Minibinder edits against 50S ribosomal protein L7 serine acetyltransferase

The target was the bacterial 50S ribosomal protein L7 serine acetyltransferase.

Target sequence: MFGMKVNEQITLKILEVHDTEALFNLVNRSRNSLREWLPWVDATEQSSDTRAFIKRGLLQFADGNGFQCGIWYGGTLVGVIGLHEINHMHRKTSLGYYLDKQYEGHGIMTQAVEALIKYCFDEIDLNRIEISVAVNNEKSQAIPERLGFTREGMLRDNELLNGIYSSSYIYSLLKSEFNEG

Starting minibinder: MEFKLLPGEDERKQRKLFRRAQRENENVEVLKVRAEGNTVKTIIRVDKGYKVLRVDLEDGERKYFLEDSEEEYR

Structure prediction before any mutation:
Amino acid sequence: MFGMKVNEQITLKILEVHDTEALFNLVNRSRNSLREWLPWVDATEQSSDTRAFIKRGLLQFADGNGFQCGIWYGGTLVGVIGLHEINHMHRKTSLGYYLDKQYEGHGIMTQAVEALIKYCFDEIDLNRIEISVAVNNEKSQAIPERLGFTREGMLRDNELLNGIYSSSYIYSLLKSEFNEG
Amino acid sequence: MEFKLLPGEDERKQRKLFRRAQRENENVEVLKVRAEGNTVKTIIRVDKGYKVLRVDLEDGERKYFLEDSEEEYR
């Protein structure tokens, strides 16, 4: 499989079509918490919508333009982490992630993000990694803050969330900062 | 069990081969990614069967292939 073992409990694995039902069920059981911050959640109405997302991630991987992994905790799919796009000319990317609310508070997402950062810097030689987080989403902000990202500013009215515009903070980490840390 | 890609150009070379498959076929679907030892295979359904985008890591060097396959992938 294409993925990485983060530790004895956490594995990241590229999402494949056979993961469709597990991922759709994850989104459904966490829908109310996920839709607060993720504008695509309401459009995920059937397992075929989830399958389409997985297929887009596989096309993304084949195109050398990032990928989407499931986060597996003790054999259970509990979240998603991935690269939105890779700009190879400028050697940069941005991360997106979400976690099943039931599995918050175990350090899962911080460890998953740290592992993916290491892959980005060491294996595919990127220079800059970005994370965009809604200004009111303190839990999600804590992840780049714990990992030593720099908050570079705010994108005003960056997303339309449930009929209301939401601003985002932009966090970044440079390869030189990761290697010195 | 884990595949390490060398830094640099591997995604651009992979992109070039994948986009060639897209130009040569009306329908292209990526089915799965397999990593075994020092090889990563991306399985692609095309108009007439399957193609495999294969990346081999040999002695710190990546080699890229786009191959036809008659095997069905499930």

All structures and binding outcomes here are predictions from modeled interfaces, not measurements.

Step 1. With K4I+P7S, the binder was expected to bind far more tightly. In its first strand, K4 had only grazed target E123, whereas I4 formed a backbone hydrogen bond with target F2. Loop residue P7 had rested against target D125, while S7 lay loosely near target E123 and I124. The pose shifted: binder F3 gained target T11 and binder L5 gained target M4 and Y119, although binder E11, R15 and V33 each lost a contact. Isoleucine favors strands and removing proline frees the backbone, so the pair may have helped the binder lie along the target's N-terminal strand. Neither edit was tested alone. This became the parent sequence.

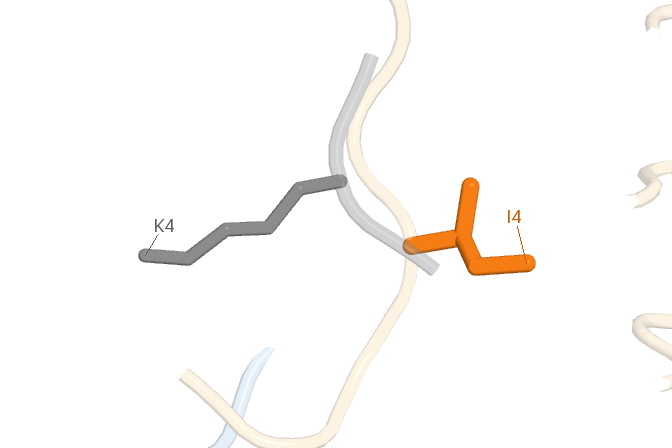
K4I, with the old binder laid onto the new pose and no target residue near enough to draw; close-ups show old side chains in gray, new ones in orange and target residues in blue. Only one of the repeated predictions is pictured each time, with dashes for its possible hydrogen bonds; the description keeps to bonds found in a majority of the models.

Step 2. With F3M applied, binding was presumably maintained. On the binder's first strand, methionine kept phenylalanine's contacts with target G3, M4 and K5 but lost T11. Elsewhere, binder F18 gained target L59 and binder V33 gained target L58. A flexible hydrophobic side chain apparently served about as well as the ring. The parent sequence was unchanged.

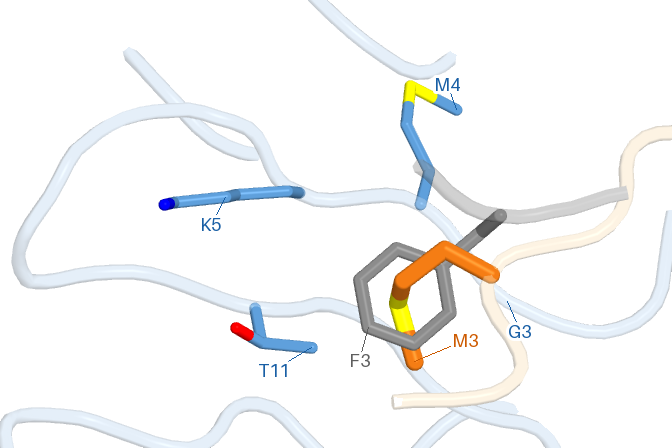
F3M beside target G3, M4, K5 and T11.

Step 3. V40L: a better binder, by prediction. Valine in the binder's third strand had touched only target F61, while leucine reached both F2 and F61. Binder I4 also gained a backbone hydrogen bond with target G3. The extra carbon probably filled space beside the two aromatic rings and buried more nonpolar surface. The edit was carried forward.

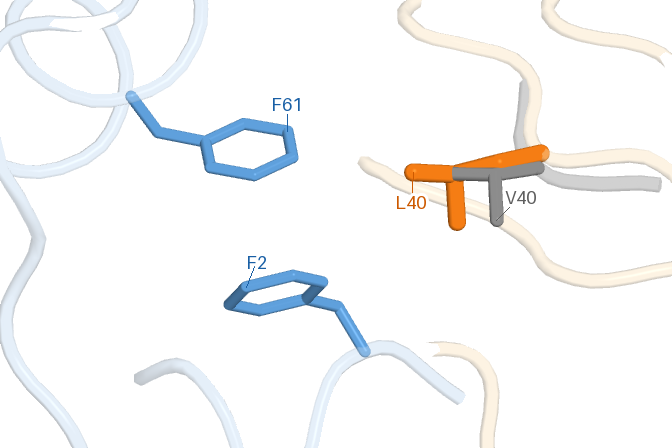
V40L with target F2 and F61.

Step 4. Evaluated L5F. Predicted verdict: loss. Leucine in this binder loop had lain against target M4 and Y119. Phenylalanine kept Y119 but traded M4 for E123. Two hydrogen bonds also disappeared, from binder I4 to the target G3 backbone and from binder E11 to target Y119. The rigid ring may have fitted poorly enough to disturb the neighboring strand pairing. The edit was dropped.

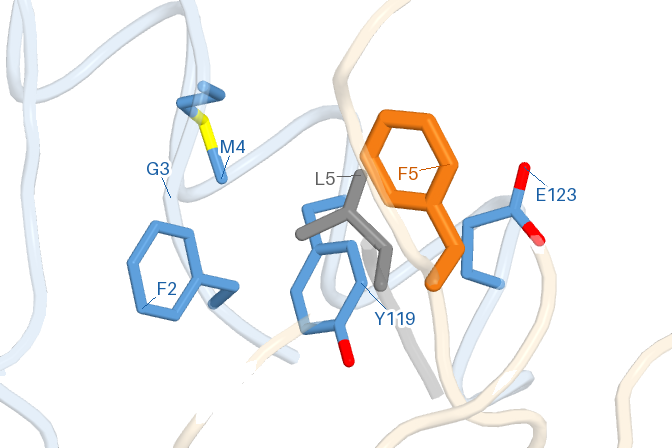
L5F among target F2, G3, M4, Y119 and E123.

Step 5. Variant L6R, modeled against the target, showed a large loss in predicted affinity. Binder loop residue L6 had nestled against target F61 and made a backbone hydrogen bond to target Y119. Arginine did neither and only brushed target E123. Binder F3 also lost target G3, M4 and K5. Leucine likely acted as a hydrophobic anchor, in a site ill suited to a charge. The parent sequence was retained.

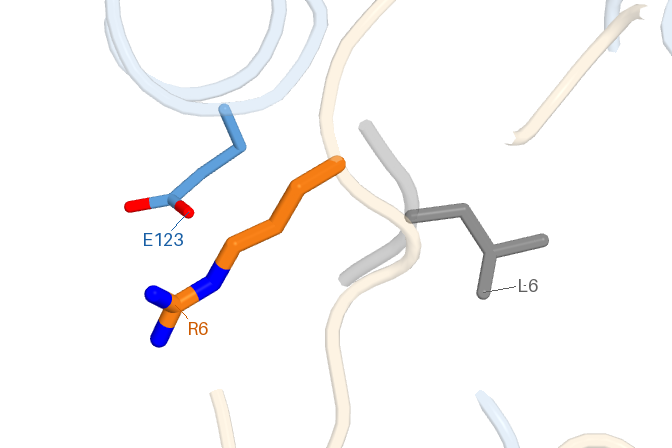
L6R near target E123, with the old binder laid onto the new pose.

Step 6. With E2K+F18M, the binder was expected to bind less tightly. In the first strand, E2 had only skimmed target M1, and K2 formed a backbone hydrogen bond with it. In the binder's first helix, M18 met target A62 and D63 just as F18 had. These contacts did not explain the decline. The lost ring or the reversed charge could have mattered, but the two were not separated. Both edits were dropped.

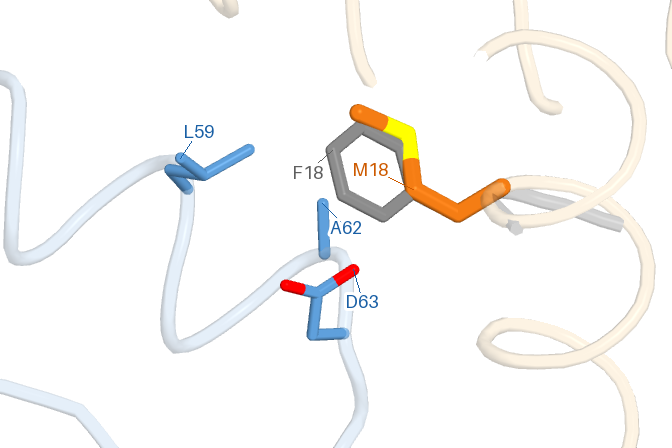
F18M with target L59, A62 and D63.

Step 7. With L5R+E11F applied, binding was presumably enhanced. Binder R5 kept leucine's contacts with target M4 and Y119, adding a hydrogen bond to the target G3 backbone and a salt bridge with target E123. In the first helix, E11 had hydrogen-bonded to target Y119 and touched I124. F11 gave up that bond but settled among target F2, F61, G64, F67 and I124. Binder R15 also regained its hydrogen bond to the target D63 backbone. A ring plausibly suited this largely nonpolar patch better than a carboxylate, and arginine suited the nearby acid, but neither edit could be credited alone. Both entered the parent sequence.

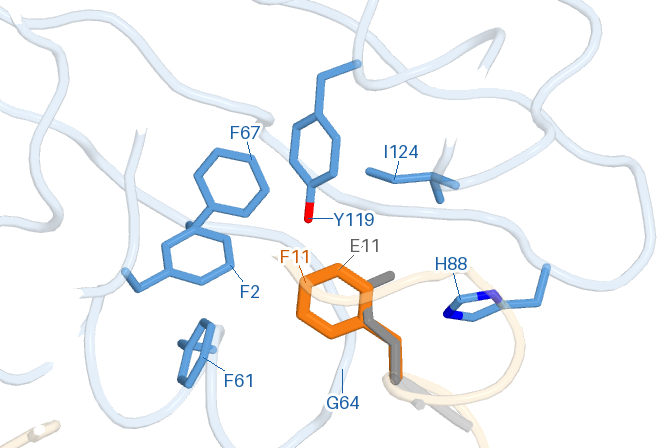
E11F surrounded by target F2, F61, G64, F67, H88, Y119 and I124.

Step 8. R12N: no real change in predicted binding. Both side chains leaned on target H88 from the binder's first helix, which suggested that this contact needed neither arginine's length nor its charge. The edit was not kept.

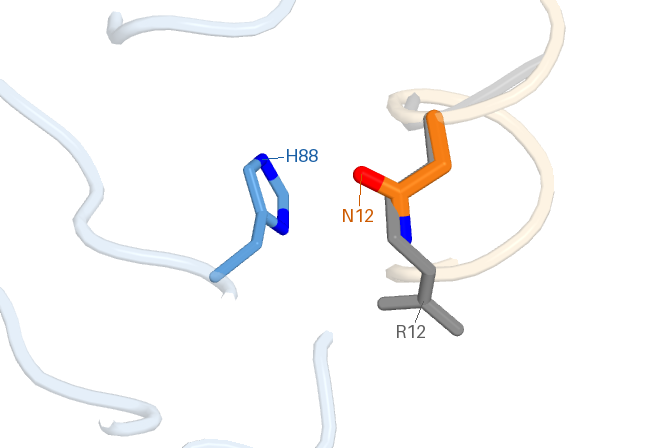
R12N next to target H88.

Step 9. Evaluated R5L+T42L. Predicted verdict: neutral. Binder L5 gave up the salt bridge with target E123 and the hydrogen bond to G3, contacting target F2, G3, M4 and Y119 instead. In the third strand, T42 had hardly reached target F61 and A62, whereas L42 sat against both. Binder V33 also gained target I14. The added packing may have offset the lost polar bonds, or neither edit mattered much. The parent sequence stayed.

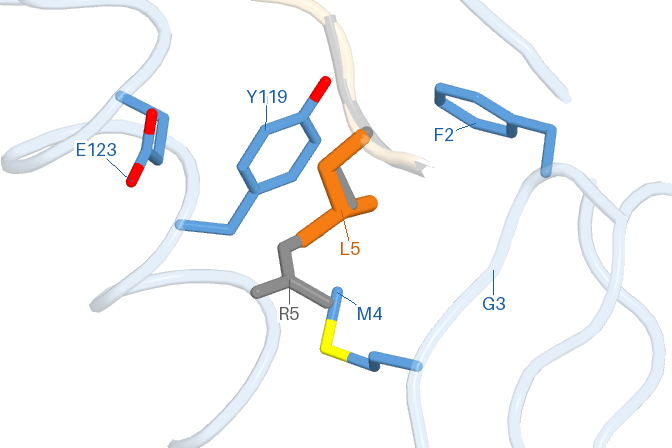
R5L with target F2, G3, M4, Y119 and E123.

Step 10. Variant K32D, modeled against the target, showed essentially no change in predicted affinity. Lysine in the binder's second strand had made only glancing contact with target E16 and L58. Aspartate put a like charge near E16 at no evident cost, probably because the position lay at the edge of the interface. It was not carried forward.

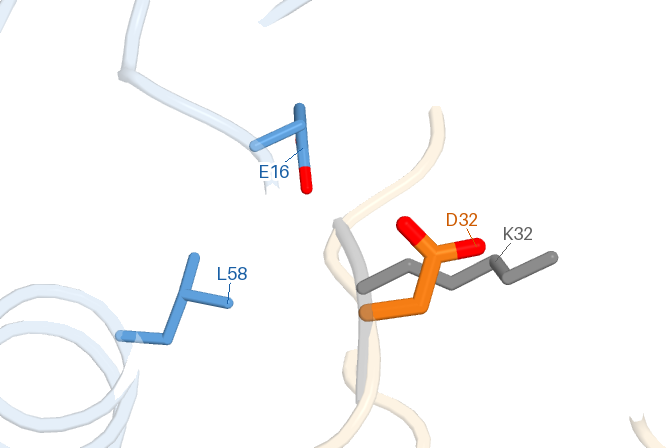
K32D near target E16 and L58.

Step 11. With R5L+K32R, the binder was expected to bind about as tightly. Binder L5 again replaced arginine's polar bonds with packing against target F2, G3, M4 and Y119, while binder R32 only grazed target E16. With little new contact to compensate, the result suggested that the salt bridge to target E123 was dispensable and that F11 may have supplied much of the gain in step 7. Neither edit was kept.

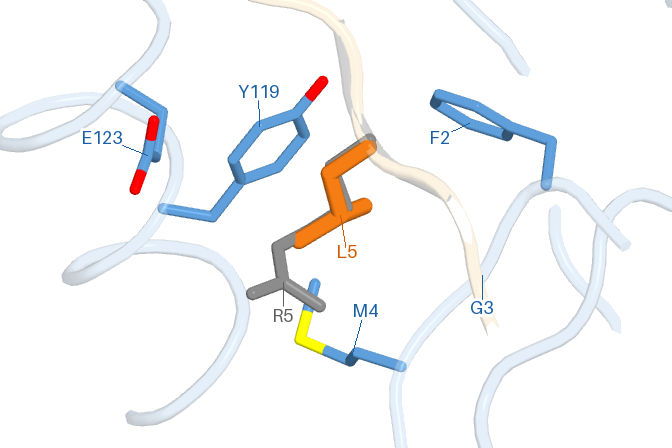
R5L alongside target F2, G3, M4, Y119 and E123.

Step 12. With E2I+K32Y applied, binding was presumably maintained. Binder E2 made a backbone hydrogen bond with target M1 in this parent sequence, and I2 preserved it, consistent with a bond that uses no side-chain atoms. Binder Y32, like lysine, stayed at the fringe of target E16 and L58. The parent sequence was unchanged.

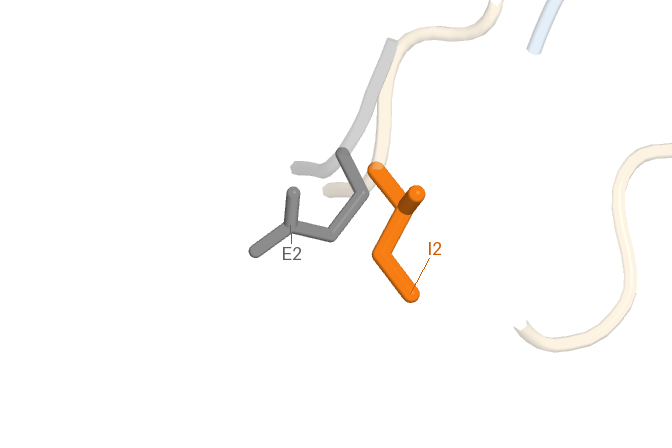
E2I, with no target residue close enough to draw.

Step 13. R19P+L31Y: a far worse binder, by prediction. R19 in the binder's first helix had formed a salt bridge with target D63, and L31 in its second strand had lightly touched target E16, V17 and L58. The variant could not be placed reliably on the target, so its contacts were unknown. Proline removed the charge and may have disrupted the helix, though the bulkier tyrosine could also have contributed. Both edits were dropped.

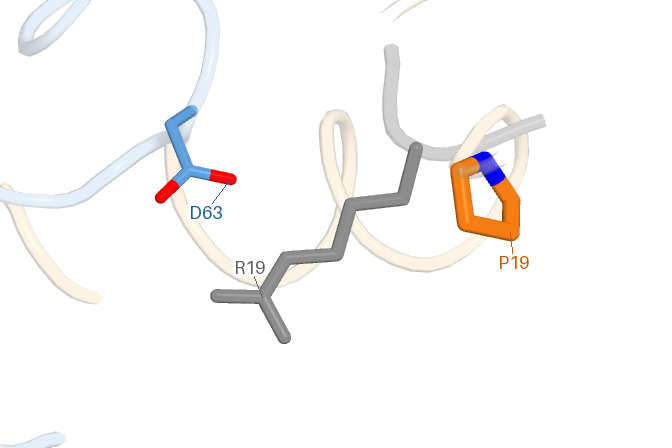
R19P near target D63, with the variant laid onto the earlier design's pose.

Step 14. Evaluated L31V. Predicted verdict: neutral. Valine kept the same faint contacts with target E16, V17 and L58. This binder position apparently tolerated a smaller hydrophobic residue, which did not settle whether tyrosine could fit. The parent sequence was retained.

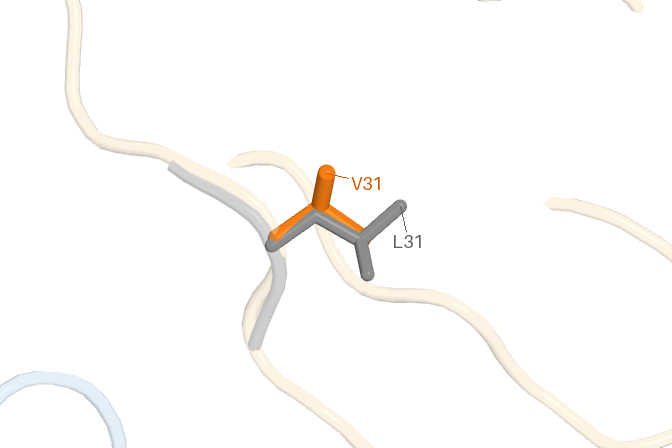
L31V, with no target residue within drawing range.

Step 15. Variant E2V+F11L, modeled against the target, showed little change in predicted affinity. Binder V2 kept the backbone hydrogen bond with target M1. Binder L11 retained target G64 and I124 and gained H88, but lost F2, F61 and F67, while binder Q14 picked up packing against target F61. Position 11 therefore seemed able to use a nonaromatic hydrophobic residue. Neither edit was carried forward.

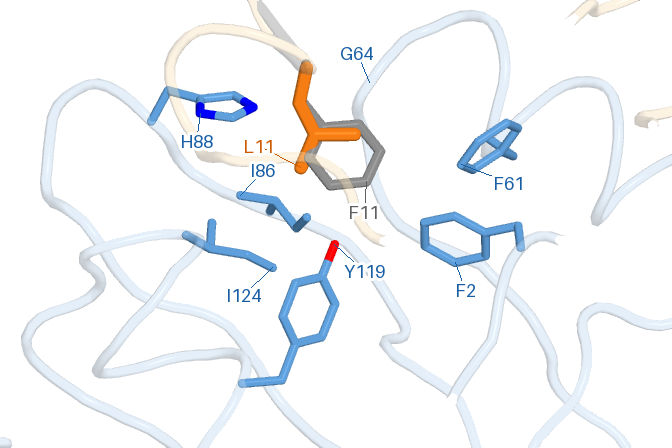
F11L among target F2, F61, G64, I86, H88, Y119 and I124.

The best design came from step 7 and carried K4I+L5R+P7S+E11F+V40L. It was predicted to bind far better than the start, with a confidently modeled interface.

Final sequence: MEFIRLSGEDFRKQRKLFRRAQRENENVEVLKVRAEGNTLKTIIRVDKGYKVLRVDLEDGERKYFLEDSEEEYR

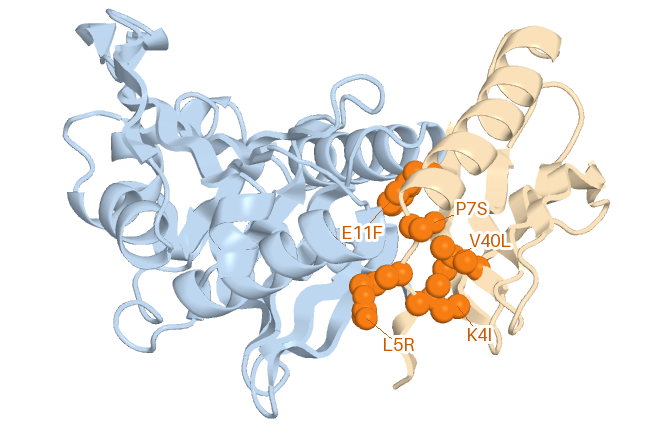
The final complex, with the target in pale blue, the binder in pale orange and side chains that differ from the start as orange spheres.

The predictions favored a binder that paired its backbone with target M1 to G3 through positions 2 and 4 and covered the hydrophobic patch around target F2 and F61. That patch favored leucine at binder positions 6 and 40, and phenylalanine or leucine at 11. Binder position 3 took phenylalanine or methionine, and position 5 took arginine or leucine against target M4 and Y119. Isoleucine at 4 and serine at 7 were favored as a pair.

Further along, binder Q14, R15, F18 and R19 engaged target F61 to D63, with R19 supplying a salt bridge. Binder E29 paired with target K55, and binder V30 covered target L58 and L59, though neither was varied. Binder positions 12 and 32 tolerated the edits tried, without predicted gain. The predictions disfavored arginine at binder position 6, phenylalanine at 5, and the combinations E2K+F18M and R19P+L31Y.